User: The target is a Crp/Fnr family transcriptional regulator from Streptomyces: MVETWQRGDVLLRQGERACRTILLRKGVVKVVSESVGGYTSLLAYRGAGELVGELACIDGGPRSASVIATQDGHGIAVPGSRFAALLRANGDLGLAVLRSISARLRHADGQRQALGAEPAATRVARLLVEMADRYGADASSWAPTARSVRITQHELAGAVGTSRESVVRTLRELQSCELVATRRGVIVVLDPSALAAWEPDRP

The starting binder is a nanobody of 117 residues: EVQLVESGGGLVQPGRSLTLSCAASGFTVSDYNTGWYRQAPGKQRELVAAIIGNIKAYADSVKGRFTISRDNAKNSIYLQMNSLRPEDTALYYCLADEGGYSELIYWGQGTQVTVSS

In silico complex, binder last:
Amino acid sequence: MVETWQRGDVLLRQGERACRTILLRKGVVKVVSESVGGYTSLLAYRGAGELVGELACIDGGPRSASVIATQDGHGIAVPGSRFAALLRANGDLGLAVLRSISARLRHADGQRQALGAEPAATRVARLLVEMADRYGADASSWAPTARSVRITQHELAGAVGTSRESVVRTLRELQSCELVATRRGVIVVLDPSALAAWEPDRP
Amino acid sequence: EVQLVESGGGLVQPGRSLTLSCAASGFTVSDYNTGWYRQAPGKQRELVAAIIGNIKAYADSVKGRFTISRDNAKNSIYLQMNSLRPEDTALYYCLADEGGYSELIYWGQGTQVTVSS
Repeated sequence: MVETWQRGDVLLRQGERACRTILLRKGVVKVVSESVGGYTSLLAYRGAGELVGELACIDGGPRSASVIATQDGHGIAVPGSRFAALLRANGDLGLAVLRSISARLRHADGQRQALGAEPAATRVARLLVEMADRYGADASSWAPTARSVRITQHELAGAVGTSRESVVRTLRELQSCELVATRRGVIVVLDPSALAAWEPDRP
Repeated sequence: EVQLVESGGGLVQPGRSLTLSCAASGFTVSDYNTGWYRQAPGKQRELVAAIIGNIKAYADSVKGRFTISRDNAKNSIYLQMNSLRPEDTALYYCLADEGGYSELIYWGQGTQVTVSS
């Protein structure tokens, strides 16, 4: 069934016993998790062609995160029992879902490894490049390759696994290098290629 | 409704100065990317100057001569143009966008600047 939503709509809520999976067709959503202490972590963005809500339908557990629309969009919702039946009946679809989950697991492992191996500033820059490349909106009116990303500094700190103060410090340094510009809730990546090559501490 | 109204264009001699103004209504200028484009006859529009958050950016051809500024109390942006040259002759546009979710760019009607003896 086709579902539509507006920016800010909660498509799937953390803690609910799941009964549907959504294949995104248009729009970017954010995946957020809230701890018992009220701390909110941005776990991922998802875009067109990606599934959300599938884990709870596959393993029967409660939703591990909420899915919130960052813009108007639409997708195809499949009830959880129907989704499970489709996977059992269609091996190619099952393999496609497994490849998607495997890619997400490898990416998450890489982020976990980076926490132990890389400075926070490097992780901030890398995440901004990834977001600009995969989910950013065109901002070329302001600089030839510029991309705009909607994320708060609080969310960025949570996604990187560092303090808000560290994020603010890194963004100031990136701005002094003319790599980014910040506004309330928006980061404009002025030069994604140069940001990808940026190093905070060069010997 | 969103409106951008430019003023301050005109005919000036080379080496002189001119100040362009852009009054905004329907949005707060500090919450938007704002700036100036220009289009000379037969050429594509080009970015002249921009304010993006706390960063000001300038085209190489105007660095050191032009200064962009913002007055939040008047909800306006300005372009101070010093040491004008004949190649600065163009229709100058004020523009703004919210960024992020919106693909809309708001443009003013333009104000003509002609630099000629």

Where does it sit?

Expert: It covers target loop residues S141, W142, T70 and Q71, strand residues S148, R150, A181, R183 and V188, and Q175 in a helix. All three CDRs and part of the framework make contact. Numbering is sequential along each chain and follows no antibody scheme. The structures are computed models, so every effect on binding is a prediction rather than a measurement.

User: The first trial is G100T in CDR3, where the glycine backbone hydrogen-bonds to target S148. What happens?

Expert: It underperforms the starting design in silico. The variant has no reliable placement on the target, so its contacts are unknown. Threonine's branched side chain may disfavor the backbone shape that reaches S148.

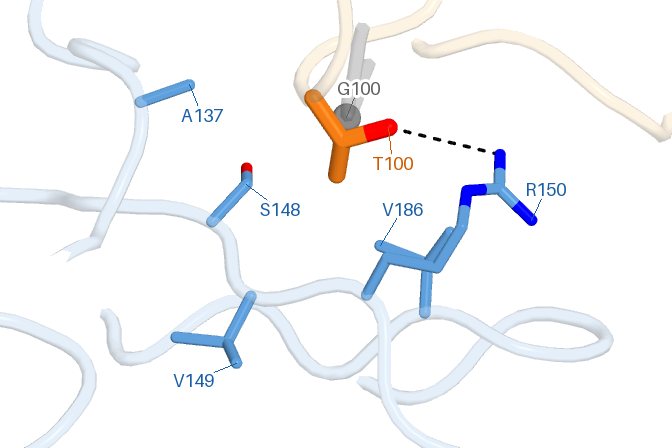
G100T near target S148, V149 and R150, with the old residue gray, the new one orange and the target's residues blue. The close-ups each come from a single predicted structure, whose polar contacts are dashed; a bond that most other predictions lack is treated as absent in the text.

User: What about G100F, at that same contact with target S148?

Expert: Predicted affinity falls sharply, and the binding geometry is uncertain. Both replacements cost the loop a glycine's flexibility, and the larger ring may add crowding.

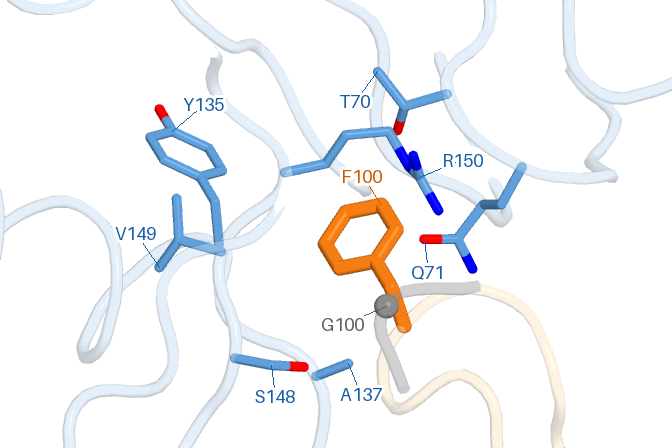
G100F beside target Y135, A137, S148 and R150.

User: In CDR2, I55 rests against target Q175 and A181. How does I55D fare?

Expert: Far below the starting design in silico, with no dependable pose. Aspartate probably removes useful nonpolar surface and puts a charge beside an alanine that cannot compensate for it.

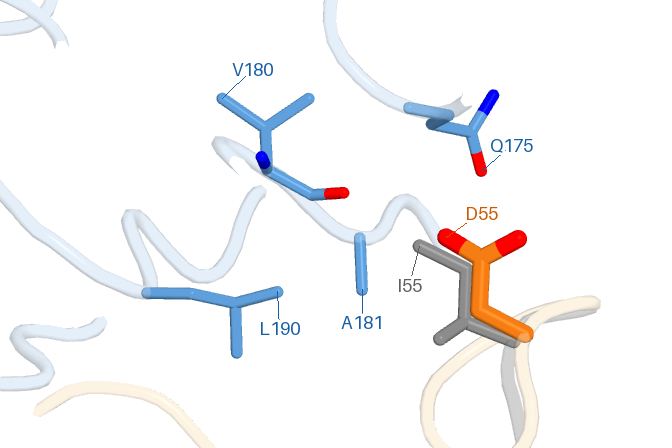
I55D overlaid on the earlier pose, with target Q175, A181 and L190.

User: N33 in CDR1 lies against target W142 and hydrogen-bonds to target R183. What does N33T do?

Expert: It underperforms by a wide margin in silico. New contacts cannot be assigned, but threonine's hydroxyl has a shorter reach than asparagine's amide and may miss the arginine.

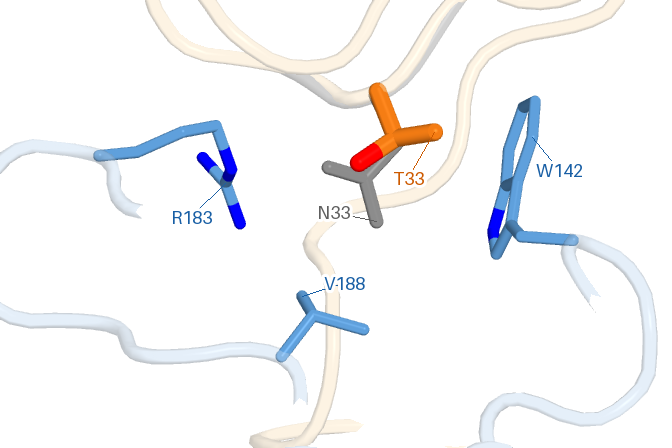
N33T overlaid on the earlier pose, with target W142, R183 and V188.

User: And N33F, putting a ring where the amide meets target W142 and R183?

Expert: Predicted affinity falls steeply, and no convincing pose emerges. Aromatic rings can stack with tryptophan, but phenylalanine gives up the side-chain hydrogen bond and may not fit here.

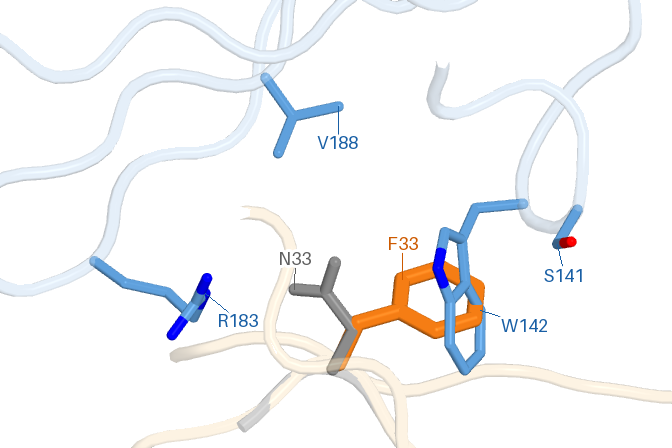
N33F superimposed on the earlier pose, near target S141, W142 and R183.

User: G53 in CDR2 only grazes target T182 and R183. What comes of G53S?

Expert: A large fall in predicted affinity, with the placement unresolved. Serine is a small addition, which suggests either very little room or a turn that needs backbone angles best suited to glycine.

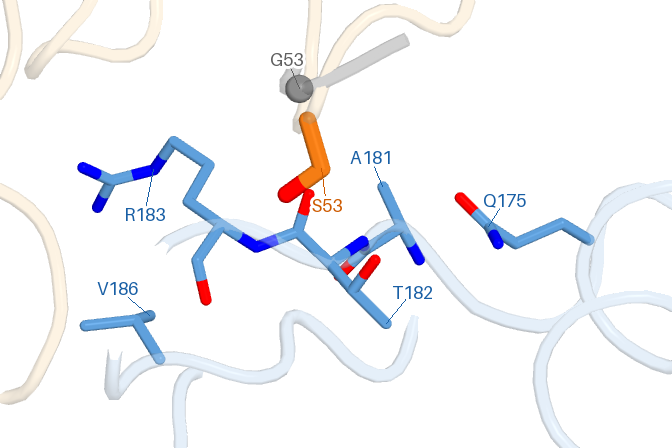
G53S overlaid on the earlier pose, with target A181, T182 and R183.

User: G53E puts an acid at that light contact with target R183. How does it compare?

Expert: It heavily underperforms the starting design in silico. A salt bridge is chemically plausible, but there is no trustworthy pose to support one. Losing glycine may cost more than the charge attraction returns.

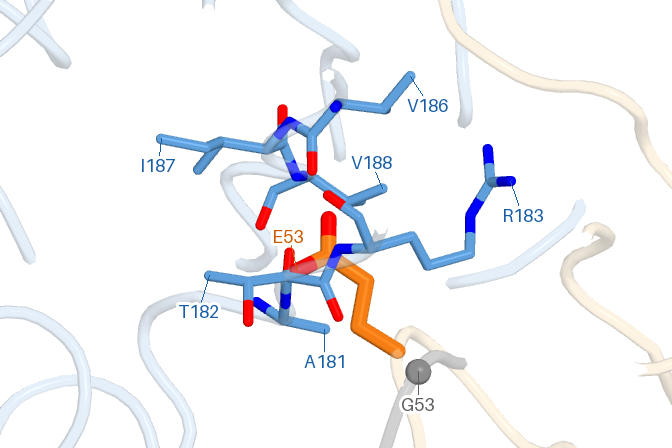
G53E superimposed on the earlier pose, near target T182, R183 and V186.

User: E98 in CDR3 hydrogen-bonds through its backbone to target R183. What happens with E98K?

Expert: Predicted affinity falls a long way, and the contacts become uncertain. Lysine has the same backbone groups, so the likelier cause is its positive charge near target R150 and R183.

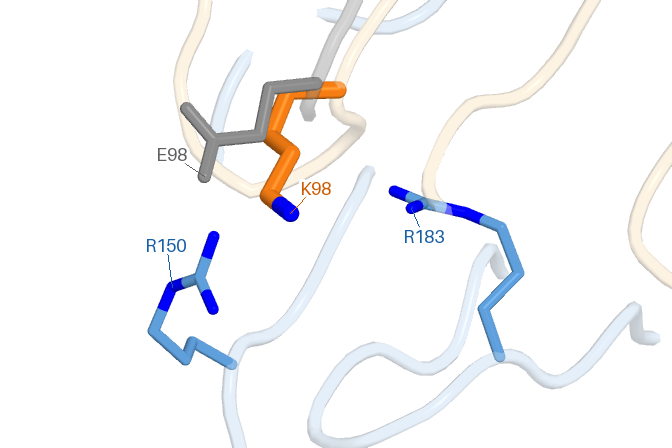
E98K overlaid on the earlier pose, with target R150 and R183.

User: What about G53D, a shorter acid where the binder's glycine brushes target T182 and R183?

Expert: This too underperforms greatly in silico and lacks a settled pose. Serine, glutamate and aspartate all lose, which points to a need for glycine itself. The starting design remains the incumbent, the best so far.

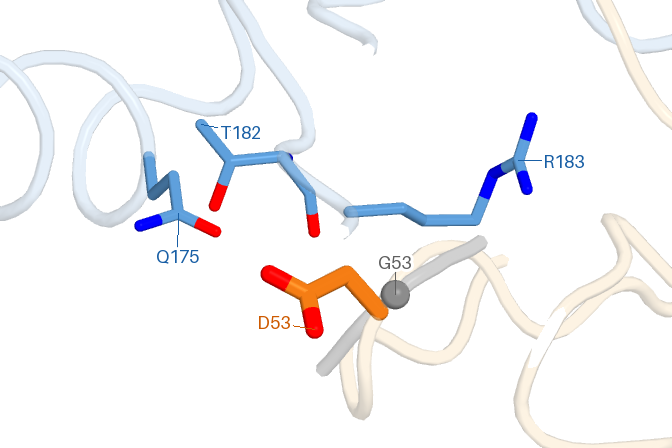
G53D laid onto the earlier pose, with target Q175, T182 and R183.

User: T34 in CDR1 has only marginal contact with target W142. How does T34M do?

Expert: Predicted affinity rises sharply, and T34M is carried forward in the new incumbent. M34 still only skims W142, while binder I52 gains packing against target R183. Methionine's own target contact does not explain the gain. This position usually faces a nanobody's core, so better internal packing may help set the neighboring loops.

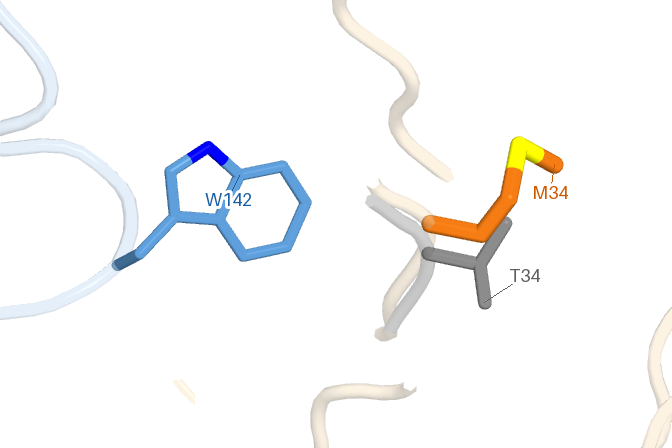
T34M beside target W142.

User: On that incumbent, D97 in CDR3 both hydrogen-bonds to target W142 and presses against it. What does D97L give?

Expert: It underperforms severely in silico, leaving no reliable pose. Leucine offers nonpolar surface, but its side chain cannot accept a hydrogen bond from the tryptophan's ring NH, which is probably an important loss.

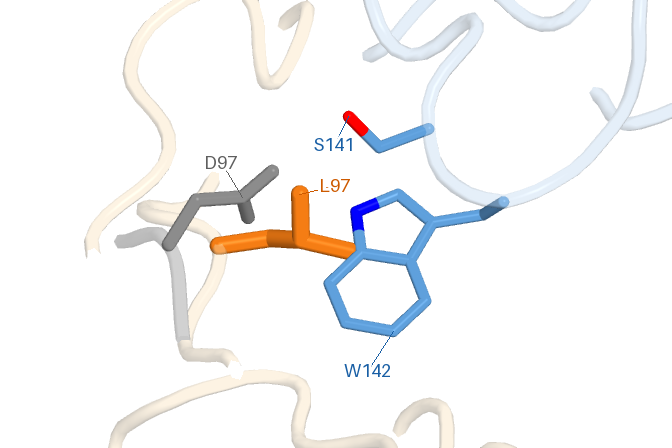
D97L overlaid on the earlier pose, with target S141 and W142.

User: A50 in CDR2 also sits against target W142. And A50V?

Expert: Predicted affinity falls far below the incumbent's. The new arrangement is unclear, but valine's extra bulk may intrude on the space the tryptophan occupies.

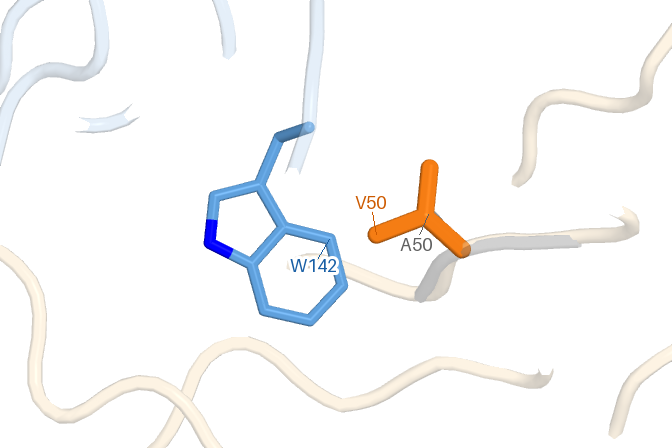
A50V superimposed on the earlier pose, beside target W142.

User: L95 in CDR3 is another packing partner of target W142. How does the L95F trial go?

Expert: The variant underperforms markedly in silico and cannot be placed with confidence. A broad, rigid ring may fit around the tryptophan less well than leucine does.

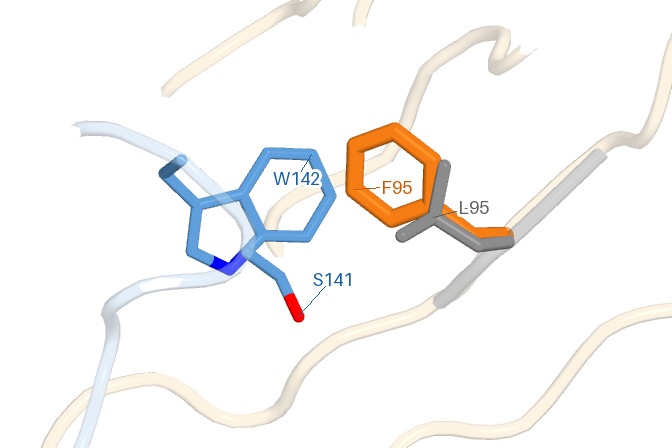
L95F laid onto the earlier pose, with target S141 and W142.

User: N33Y replaces the binder's amide at target W142 and R183, now with M34 next door. What is the result?

Expert: A steep fall in predicted affinity, with no clear pose. Tyrosine can hydrogen-bond, but its hydroxyl lies much farther from the backbone. Together with threonine and phenylalanine, it suggests that both the size and the polar geometry of asparagine matter.

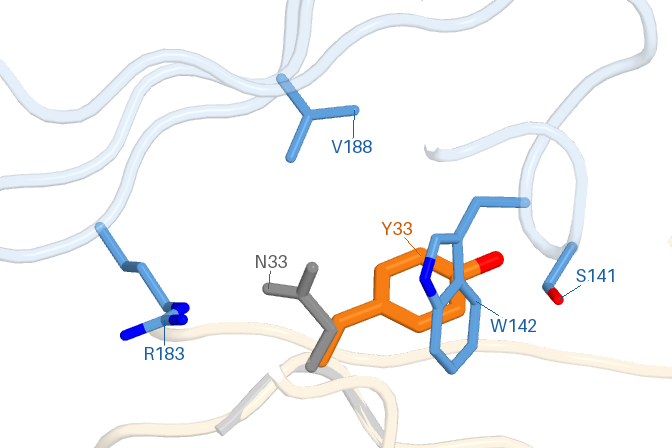
N33Y overlaid on the earlier pose, with target W142, R183 and V188.

User: What does I55K do to the CDR2 contact with target Q175 and A181?

Expert: It underperforms the incumbent by a large margin in silico, and its contacts are unresolved. Since aspartate also loses here, this patch seems to favor nonpolar surface over a charge of either sign.

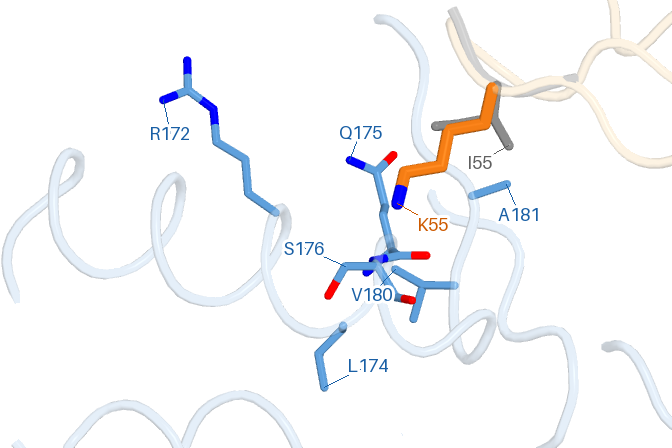
I55K superimposed on the earlier pose, near target R172, Q175 and A181.

User: The incumbent's Y101, in CDR3, lies against target T70, Q71 and R150 and hydrogen-bonds to the R150 backbone. What about Y101E?

Expert: Predicted affinity falls greatly, with no dependable placement. Glutamate could in principle pair with the arginine, but it probably cannot replace the broad surface of the ring.

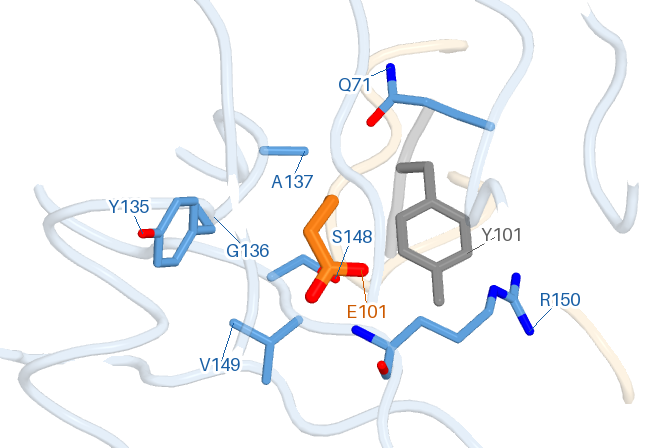
Y101E overlaid on the earlier pose, with target Q71, S148 and R150.

User: G99 in CDR3 lightly touches target S148, R150 and R183. How does G99E fare?

Expert: It underperforms strongly in silico. E99 lies against target R7 and forms salt bridges with target R7 and R150. However, binder G100 loses its backbone hydrogen bond to target S148, and binder E103 loses its packing against target A137. The replacement may reshape the loop at a cost the salt bridges cannot repay.

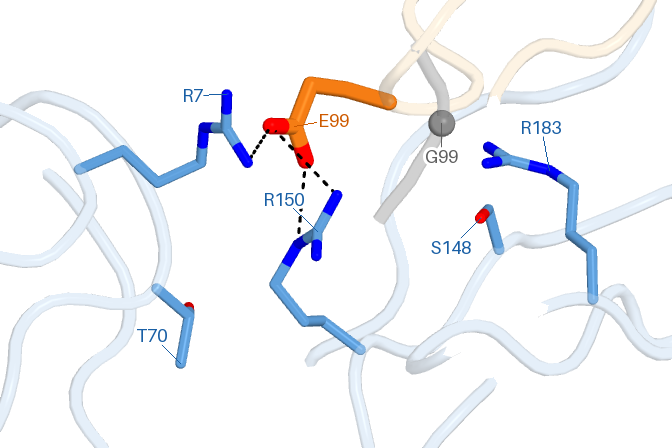
G99E among target R7, S148, R150 and R183.

User: And I55F, where the CDR2 isoleucine meets target Q175 and A181?

Expert: It outperforms the incumbent in silico and is kept. F55 retains both contacts and also reaches target E178 and L190. The larger ring probably covers more of this patch without the charge that aspartate or lysine brings.

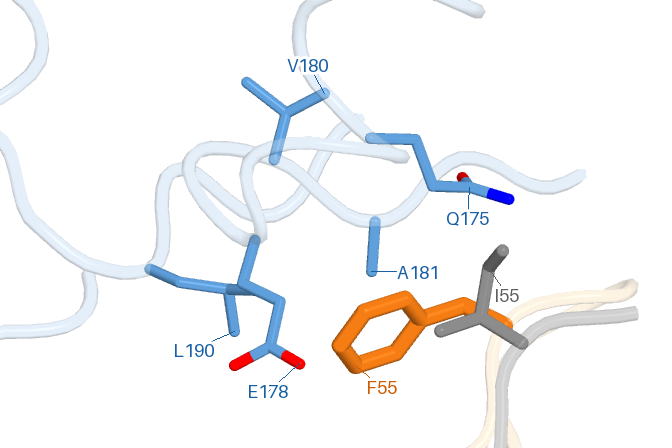
I55F against target Q175, E178, A181 and L190.

User: Which design is best overall?

Expert: T34M+I55F, which far outperforms the start in silico, although confidence in its modeled interface is only moderate. Its sequence is: EVQLVESGGGLVQPGRSLTLSCAASGFTVSDYNMGWYRQAPGKQRELVAAIIGNFKAYADSVKGRFTISRDNAKNSIYLQMNSLRPEDTALYYCLADEGGYSELIYWGQGTQVTVSS

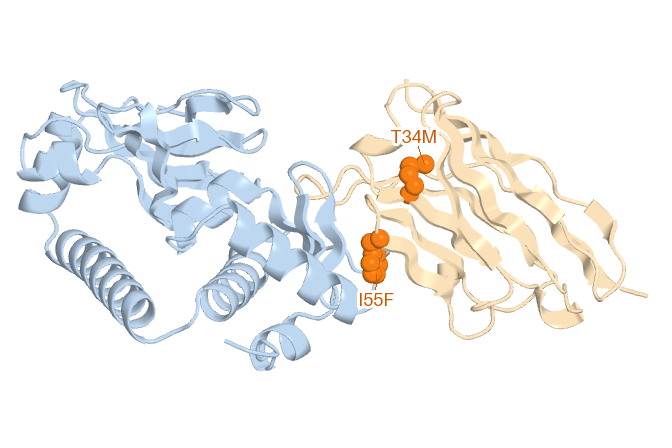
The whole complex, with the target pale blue, the binder pale orange and the side chains changed by T34M+I55F as orange spheres.

User: What does this target want from a binder?

Expert: The predictions favor a close fit around target W142, supplied by binder N33, L47, A50, I52, L95 and D97, with binder Y37 bonding to the backbone of target S141 alongside. Keep alanine at 50 and leucine at 95, where added bulk loses, and keep the hydrogen-bonding side chains of N33 and D97. Methionine is favored over threonine at binder position 34, perhaps as internal support.

Target R183 is held by binder N33, I52 and the backbones of D31 and E98. In the final model, E98 also forms a salt bridge with target R7, another reason to avoid reversing its charge. Binder E103 lies against target D138 and bonds to its backbone.

Aromatic side chains are favored at binder 55, against the target patch around A181 and L190, and at binder 101, against target T70, Q71 and R150. Avoid the charged replacements tried at those positions. Keep binder glycines 53, 99 and 100 as well: predicted affinity falls with every replacement tried there, even one that adds salt bridges.